A minibinder against a GFA family protein

The binder covers a mixed surface on a GFA family protein from a Chloroflexota bacterium: strands bearing aromatic, aliphatic and polar side chains, bordered by charged loops and short stretches of helix. Every verdict on binding here comes from a computed assessment of a modelled interface, so neither the structures nor the outcomes are measured.

Target sequence: MQLAGSCFCGAVRFTVGTRTPYPYRRCYCARCRKTAGGTGAAANLLAQASTLAVEGAEALTEYAAPDATRTRFCSRCGSAVYLTIDSVTDFVYPFASAVDTPLPEPPERVHVFTGDAPAWANPPSSPTDLTVERNTNESIEGWHRRKGLLDGGRG

Starting minibinder, 88 residues: SEEVKEFVEEQVLELKQNAAHFSFEEKKLFALFVKLVEETGFNPSEEEVEEIMEAVKEFAEENGDEDSEVFKAIMDFLEELQELLKSQ

Folding the sequences together gives this model.
């Protein structure tokens, strides 16, 4: 599935391919919350780095964290659009908030690092959701495969 | 062997998928692990696997990260790799 995304002002635009289009993971850790988590959490997709195409790259800048995570954001409007990780060249991690292509609704969500969630965030407590204080280790492709949702081609 | 290299490459790729949602400490541990495995050409000997296990354990102890899901996943992988190497 091809995704299209942009910053708020439109100066930065990107396309990227994914096999795992369901934004089911919600992360409440301090980095995710502060970079793109307007209501207490951020969601990142898993996308193929080799398919990334960026227009307006002159407006694309970064914050390089000590843990080798690079938040890519628009220098004009501040919108975070995707993450890269120095040790991970195979993937890029678009913020679901920056994706303009309609994303499919996940049948369940996984809320991670809820131990870091501020009280006002109130992580949702749906019966079908998984909520953990720290992390899980099921891969994003593994979750999609287990749910029969790989390649985003469900009807 | 080629079987070992394919196993290592596949498992490292699986761990990379969740990396956007690793904690700060989990990312540093993961970066150390990837570096050590890459230095073997993704084809470590039994001795190299033992050295990687010790380095990962030491790093996790120094940073209080022994309870993290990333540490557990790395150690489970390295133990499986040890068994694969013994079977060859």
């Amino acid at each position: 599935m091809q995704l299209a995304g942009s910053c708020f002002c439109g100066a930065v635009r990107f396309t990227v391919g994914t096999r795992t289009p369901y934004p089911y993971r919600r992360c409440y850790c301090a980095r995710c919350r502060k970079t793109a988590g307007g209501t207490g959490a951020a969601a990142n997709l898993l996308a193929q780095a080799s398919t990334l195409a960026v227009e307006g790259a002159e407006a694309l800048t970064e914050y390089a964290a000590p843990d080798a995570t690079r938040t890519r954001f628009c220098s004009r409007c501040g919108s975070a659009v995707y993450l890269t990780i120095d040790s991970v060249t195979d993937f890029v991690y678009p913020f679901a908030s920056a994706v303009d292509t309609p994303l499919p609704e996940p049948p369940e969500r996984v809320h991670v690092f809820t131990g870091d969630a501020p009280a006002w965030a109130n992580p949702p407590s749906s019966p079908t959701d998984l909520t953990v204080e720290r992390n899980t280790n099921e891969s994003i492709e593994g979750w999609h495969r287990r749910k029969g949702l790989l390649d985003g081609g469900r009807g | 062997s080629e079987e070992v290299k394919e196993f290592v490459e596949e498992q490292v790729l699986e761990l990379k998928q969740n990396a956007a949602h690793f904690s700060f400490e989990e990312k540093k541990l993961f970066a150390l692990f990837v570096k050590l495995v890459e230095e073997t050409g993704f084809n470590p000997s039994e001795e190299e696997v033992e050295e990687i296990m010790e380095a990962v354990k030491e790093f996790a102890e120094e940073n209080g990260d022994e309870d993290s899901e990333v540490f557990k996943a790395i150690m489970d992988f390295l133990e499986e790799l040890q068994e694969l190497l013994k079977s060859q």

The binder meets this surface mainly through helix 1, the loop after it and the start of helix 2, with helix 4 reaching in as well. In each round a script makes substitutions in the best design so far, called the reference, and the variant is compared with it. Substitutions carry forward only when the variant becomes the new reference.

Round 1 makes F22I in the binder's loop, where F22 hydrogen-bonds through its backbone to target R31. Predicted affinity is lower. I22 only grazes target R31, F113 and N135, while binder E26 loses its bond to target N135 and binder K27 leaves target T69. The side chain may matter for how the loop sits.

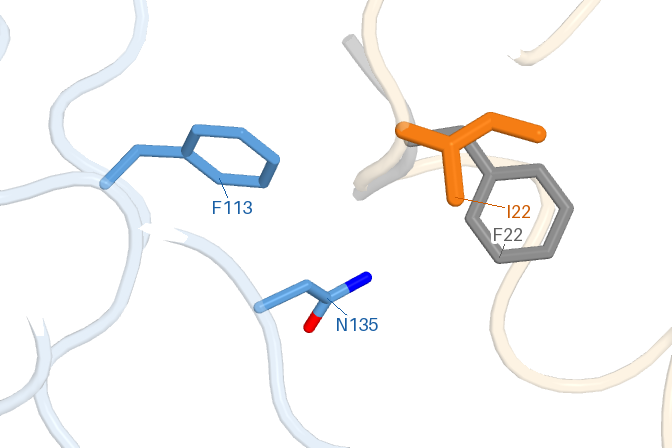
F22I beside target F113 and N135, with the old side chain gray, the new one orange and target residues blue. Throughout, dashed lines are the polar contacts of just the one model drawn; the discussion ignores those that don't recur across predictions.

Round 2 tries A20P, at a loop alanine resting against target N44 and Y93. The substitution is predicted to be harmful. Proline keeps Y93 but trades N44 for target L83 and I85. Binder H21 also loses N44, and binder F22 loses its bond to target R31, suggesting that the rigid ring distorts the loop.

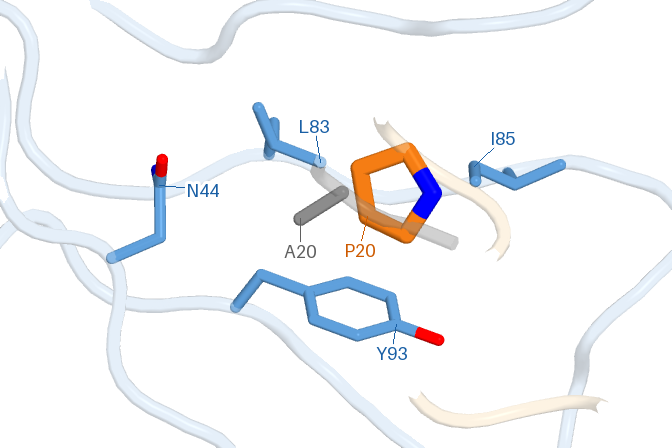
A20P with target N44, L83, I85 and Y93.

Round 3 combines Q17K/F24H. In helix 1, Q17 lies against target L46 and F91 and hydrogen-bonds to S139 and the backbone of I140 and E141. In helix 2, F24 rests on target P66 and D67. By the model, the variant is far less likely to bind. It cannot be placed reliably, so its contacts are unknown. Lysine cannot accept hydrogen bonds as glutamine does, a possible cause, though the two changes are not separated.

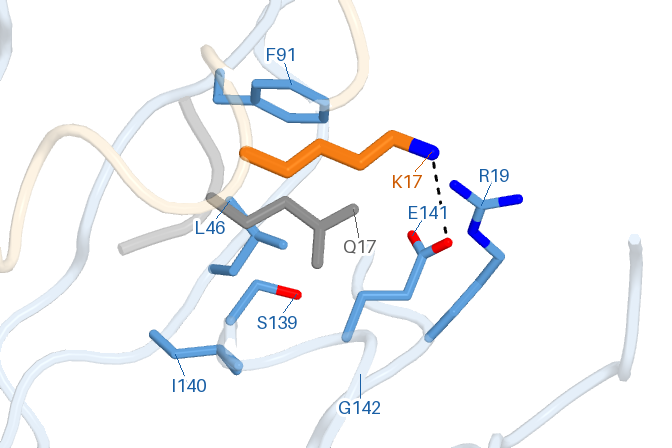
Q17K among target L46, F91, S139, I140 and E141.

In round 4, Q17L/N18Y replaces the same glutamine and its neighbor N18, which touches target S139 and bonds to the backbone of E138 and I140. Predicted affinity is much lower, and no dependable pose emerges. Removing both amides probably leaves this stretch of target backbone without its partners.

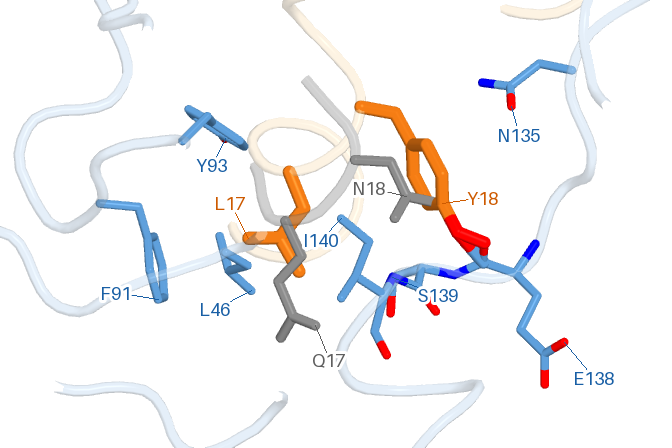
Q17L/N18Y near target L46, F91, E138, S139 and I140.

Round 5 makes F24S, removing the ring that lies on target P66 and D67. The change is predicted to be harmless but no real gain, and the reference stays. Serine touches D67 and hydrogen-bonds to it, which may offset the lost packing.

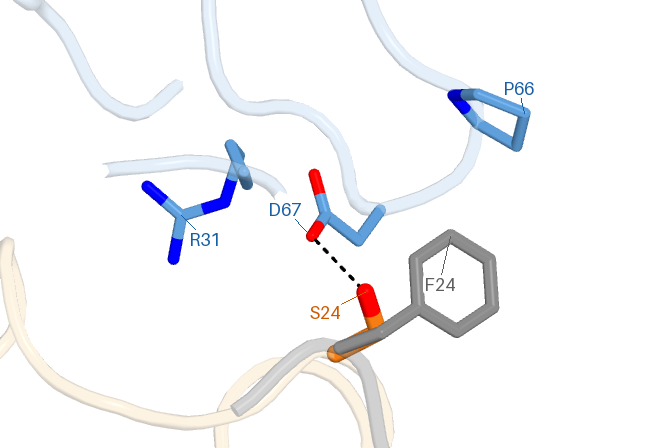
F24S with target R31, P66 and D67.

Round 6 puts L13H/A19R into helix 1. L13 sits against target D90 and F91, while A19 only brushes target I85, V88 and Y93. The pair is predicted to be very harmful, and the model finds no trustworthy placement. Histidine may cover F91 less well, or arginine may crowd a nonpolar patch, but neither is tested alone.

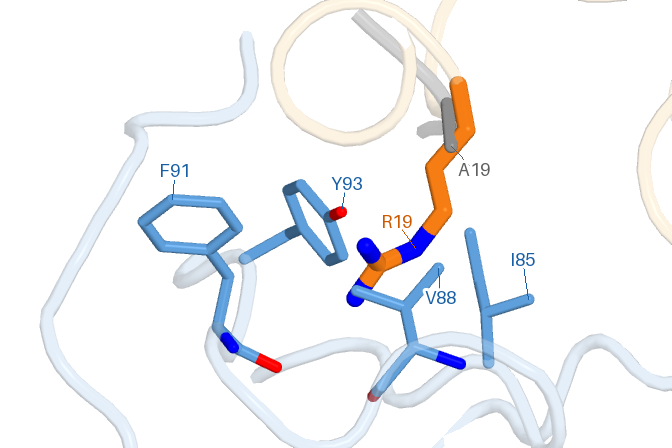
A19R laid onto the earlier design's pose, with target I85, V88, F91 and Y93.

Round 7 alters helix 2 with K27L/V34I. K27 contacts target R31, D67, T69 and I85, bonding to T69 and holding its positive charge near that of R31. V34 scarcely reaches target S87. Predicted affinity is much higher, and the variant becomes the reference. L27 keeps D67 and I85, I34 settles against S87, and binder E14 gains packing on target S139. Relief of charge repulsion and a closer nonpolar fit are both plausible, so the credit belongs to the pair.

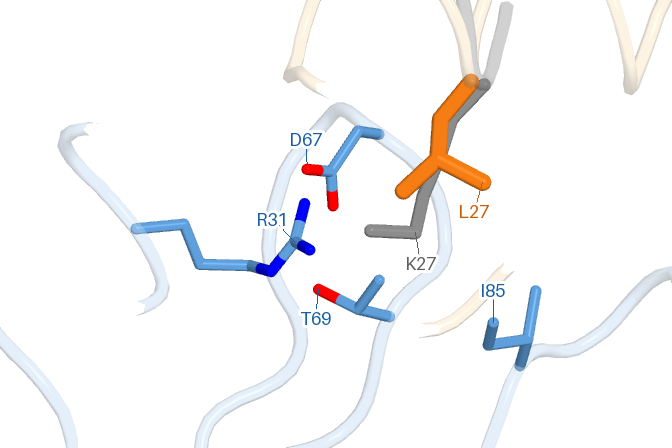
K27L among target R31, D67, T69 and I85.

Round 8, built on K27L/V34I, tries F22Y at the loop residue whose backbone bonds to target R31. The model rates this variant less likely to bind. Y22 keeps that bond, and the contacts do not explain the cost of the added hydroxyl.

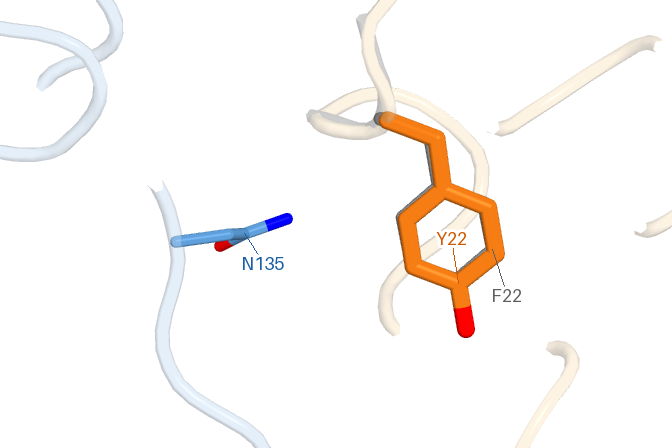
F22Y next to target N135.

Round 9 repeats A20P in the current reference, where A20 touches target N44 and Y93 and also has a backbone bond to R31. Predicted affinity is far lower. Proline retains R31 and Y93 and again exchanges N44 for target L83 and I85. Target R25 now bonds to binder N18 in place of binder H21. As before, proline seems to disturb the neighboring histidine.

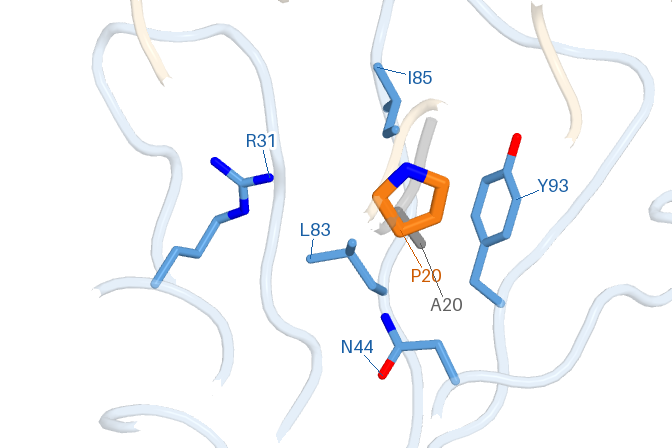
A20P with target R31, N44, L83, I85 and Y93.

Round 10 makes N18D, at the asparagine bonded to the target backbone at E138 and I140. This is predicted to be very harmful. D18 forms a salt bridge with target R25 and keeps I140, but loses E138, probably because a carboxylate cannot donate a hydrogen bond to a backbone carbonyl. Binder Q17 also loses its bond to I140, and binder E14 and A20 lose packing on target S139 and N44, respectively.

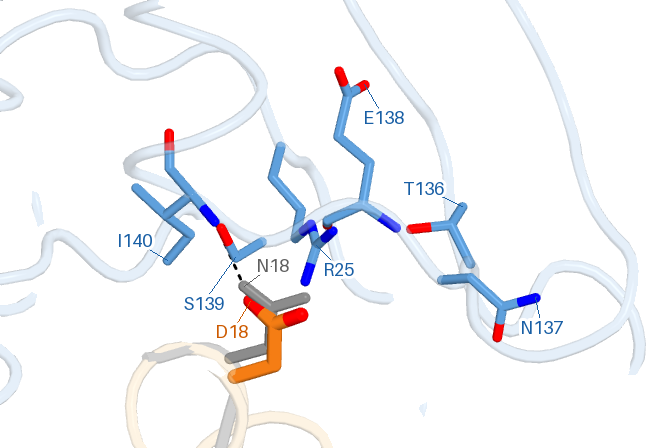
N18D beside target R25, E138, S139 and I140.

Round 11 tests F24D, again replacing the ring on target P66 and D67. Predicted affinity is about the same, and the reference is kept. Aspartate forms a salt bridge with target R31 but lies against the similarly charged D67, so attraction and repulsion may cancel.

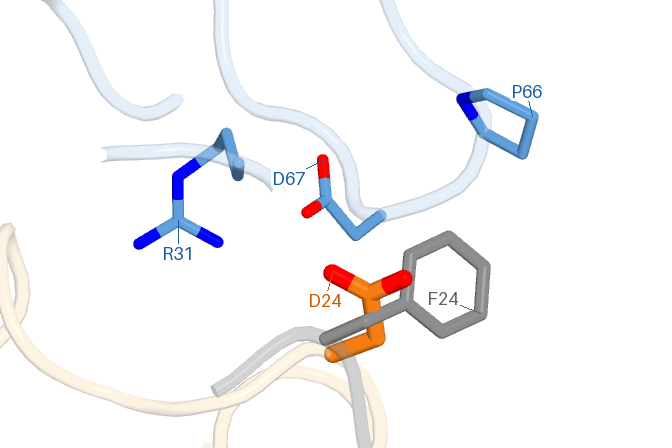
F24D with target R31, P66 and D67.

Round 12 pairs E14N/F30Y. E14 in helix 1 touches and hydrogen-bonds to target S139, and F30 in helix 2 skims target S87 and V88. Binding is much less likely, by the model. Y30 rests on V88 and binder N18 gains contact with S139, but N14 hardly reaches that serine. Binder L13 leaves target D90, and binder Q17 loses its bond to target I140. Asparagine may be too short here, although the tyrosine could also contribute.

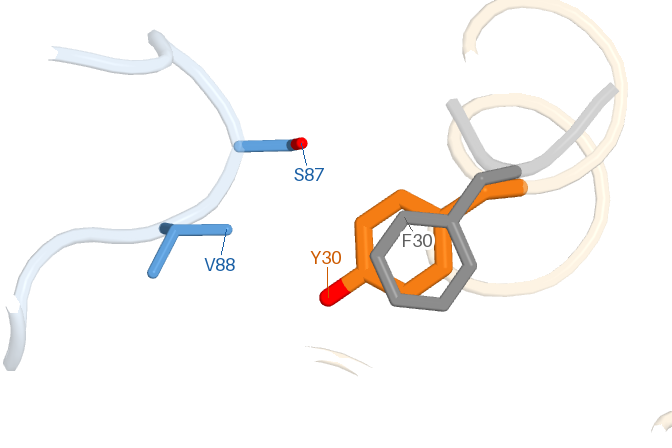
F30Y near target S87 and V88.

Round 13 makes H21F/E69R. H21 in the loop lies against target R25, C27 and N44, bonding to R25 and the N44 backbone. E69 in helix 4 touches target N135 and T136 and bonds to N137. The combination is predicted to be harmful. F21 keeps the packing and adds target I140, but lacks both of those histidine bonds, while R69 shifts its bond to the N135 backbone. Losing the polar ring is a likely cause, though it is not isolated.

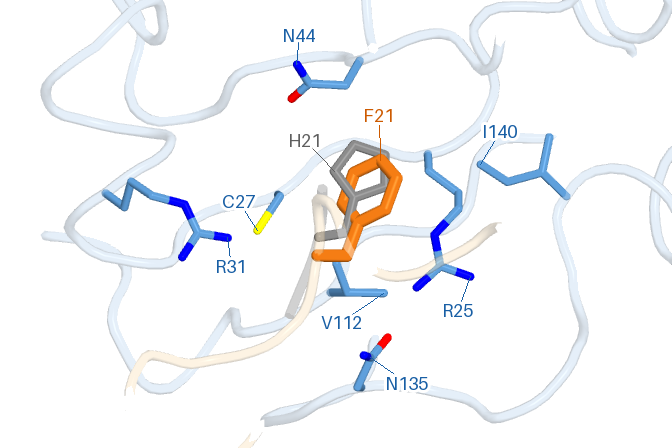
H21F among target R25, C27, N44, N135 and I140.

Round 14 introduces S23F, where a loop serine sits against target F113. Predicted affinity is much lower. The ring reaches target C29 as well as F113, but binder A20 loses target N44, and both the backbone bond of binder H21 and the packing of binder E69 on target N135 disappear. The extra bulk probably pushes the loop out of position.

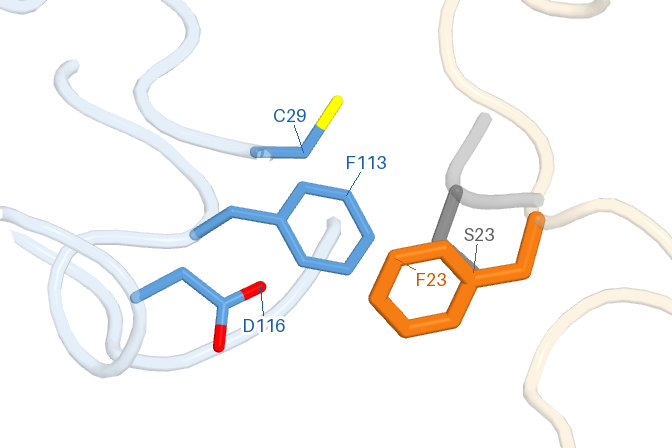
S23F with target C29, F113 and D116.

Round 15 tries N18S/F30W, changing the asparagine that holds the target's E138 and I140 backbone and the ring at the edge of target S87 and V88. The model finds binding far less likely and offers no reliable pose. Serine may be unable to span both backbone sites, and tryptophan may add a problem of size.

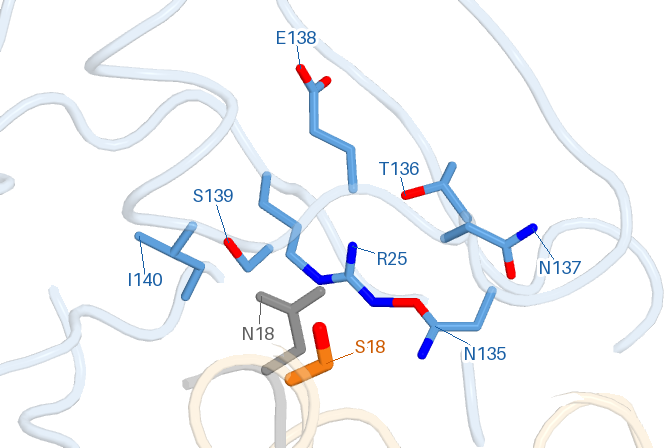
N18S near target R25, E138, S139 and I140.

Round 16 changes adjacent loop residues with A20E/H21Q. A20 contacts target R31, N44 and Y93, and H21 contacts target R25, C27, N44 and N135. Together the substitutions are predicted to be very harmful. The binder adopts a different pose, with E20 salt-bridged to target R19 and lying on F91 and E141, and Q21 just grazing target S139 and E141. The altered loop apparently no longer suits its original site.

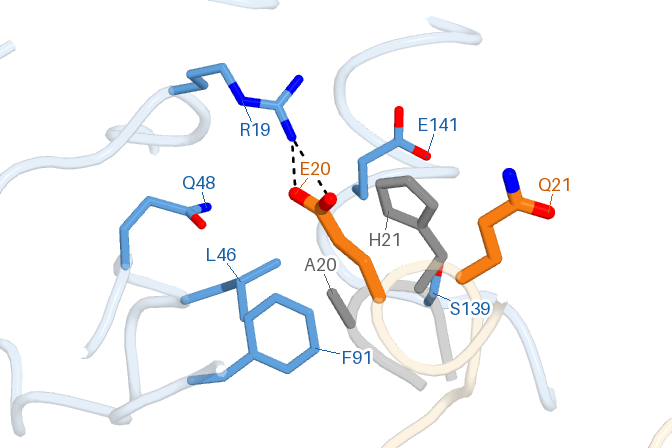
A20E/H21Q with target R19, F91, S139 and E141, the old binder laid onto the new pose.

Round 17 makes Q17L/S23L. Q17 bonds to target S139, I140 and E141, and S23 touches target F113. Predicted affinity is far lower, and the pose is too uncertain to read. Lost hydrogen bonds at position 17 and crowding at position 23 would each agree with earlier rounds.

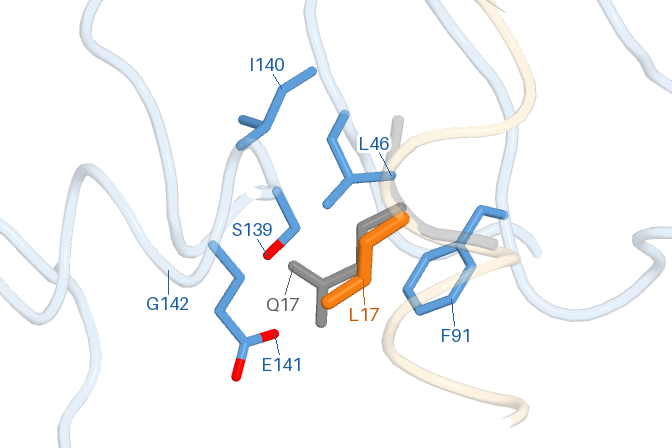
Q17L among target L46, F91, S139, I140 and E141.

Round 18 returns to F24S, now alongside K27L/V34I, with F24 still on target P66 and D67. The substitution is predicted to be helpful, and the variant becomes the reference. S24 touches and hydrogen-bonds to D67, just as in round 5. A neutral hydroxyl plausibly suits this acidic neighbor, but the contacts do not show why it brings a gain only in this background.

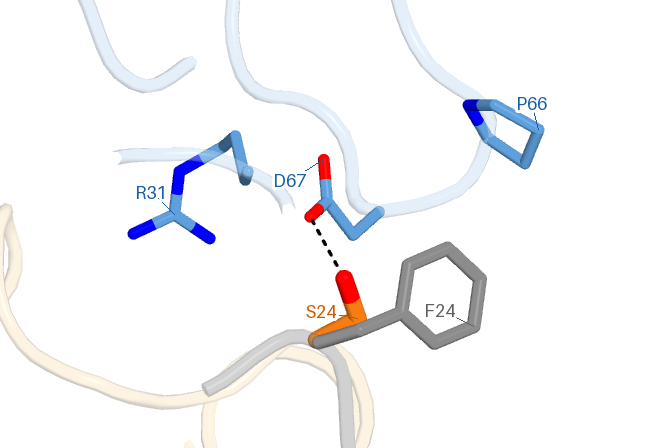
F24S beside target R31, P66 and D67.

The best design overall carries F24S/K27L/V34I. Its predicted affinity is much higher than that of the starting design, and its interface is modelled with confidence.

Final sequence: SEEVKEFVEEQVLELKQNAAHFSSEELKLFALFIKLVEETGFNPSEEEVEEIMEAVKEFAEENGDEDSEVFKAIMDFLEELQELLKSQ

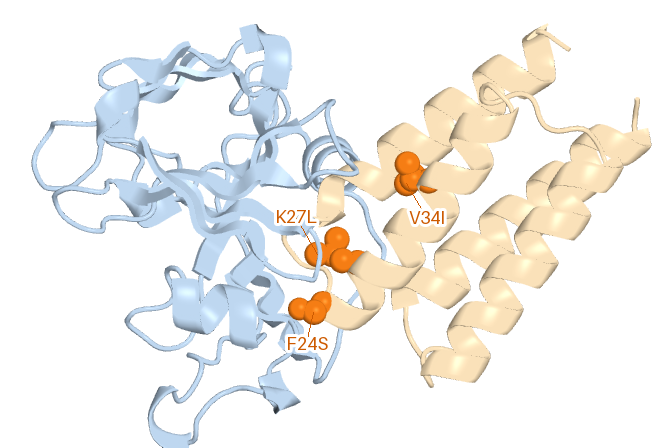
The final complex, with the target pale blue, the binder pale orange and the side chains changed from the start as orange spheres.

The predictions favor a binder whose helix 1 offers hydrogen bonds to the target's E138 to E141 stretch. That means amides at binder positions 17 and 18, supported by glutamate at 14, although only position 18 is tested alone. Binder L13 and K16 cover target F91, with K16 also pairing with target D90. In the binder's loop, the model prefers small residues at 20 and 23, phenylalanine at 22, and histidine at 21 to engage target R25 and N44.

Helix 2 has more room for change. Leucine at 27 and isoleucine at 34 are favored together, against target I85 and S87, and position 24 tolerates several side chains, with serine doing best alongside that pair. The predictions argue against proline at 20, bulk at 23, an acid at 18 and, less certainly, a positive charge beside target R31. They also disfavor new contacts gained at the expense of the hydrogen bonds made by helix 1 and the loop.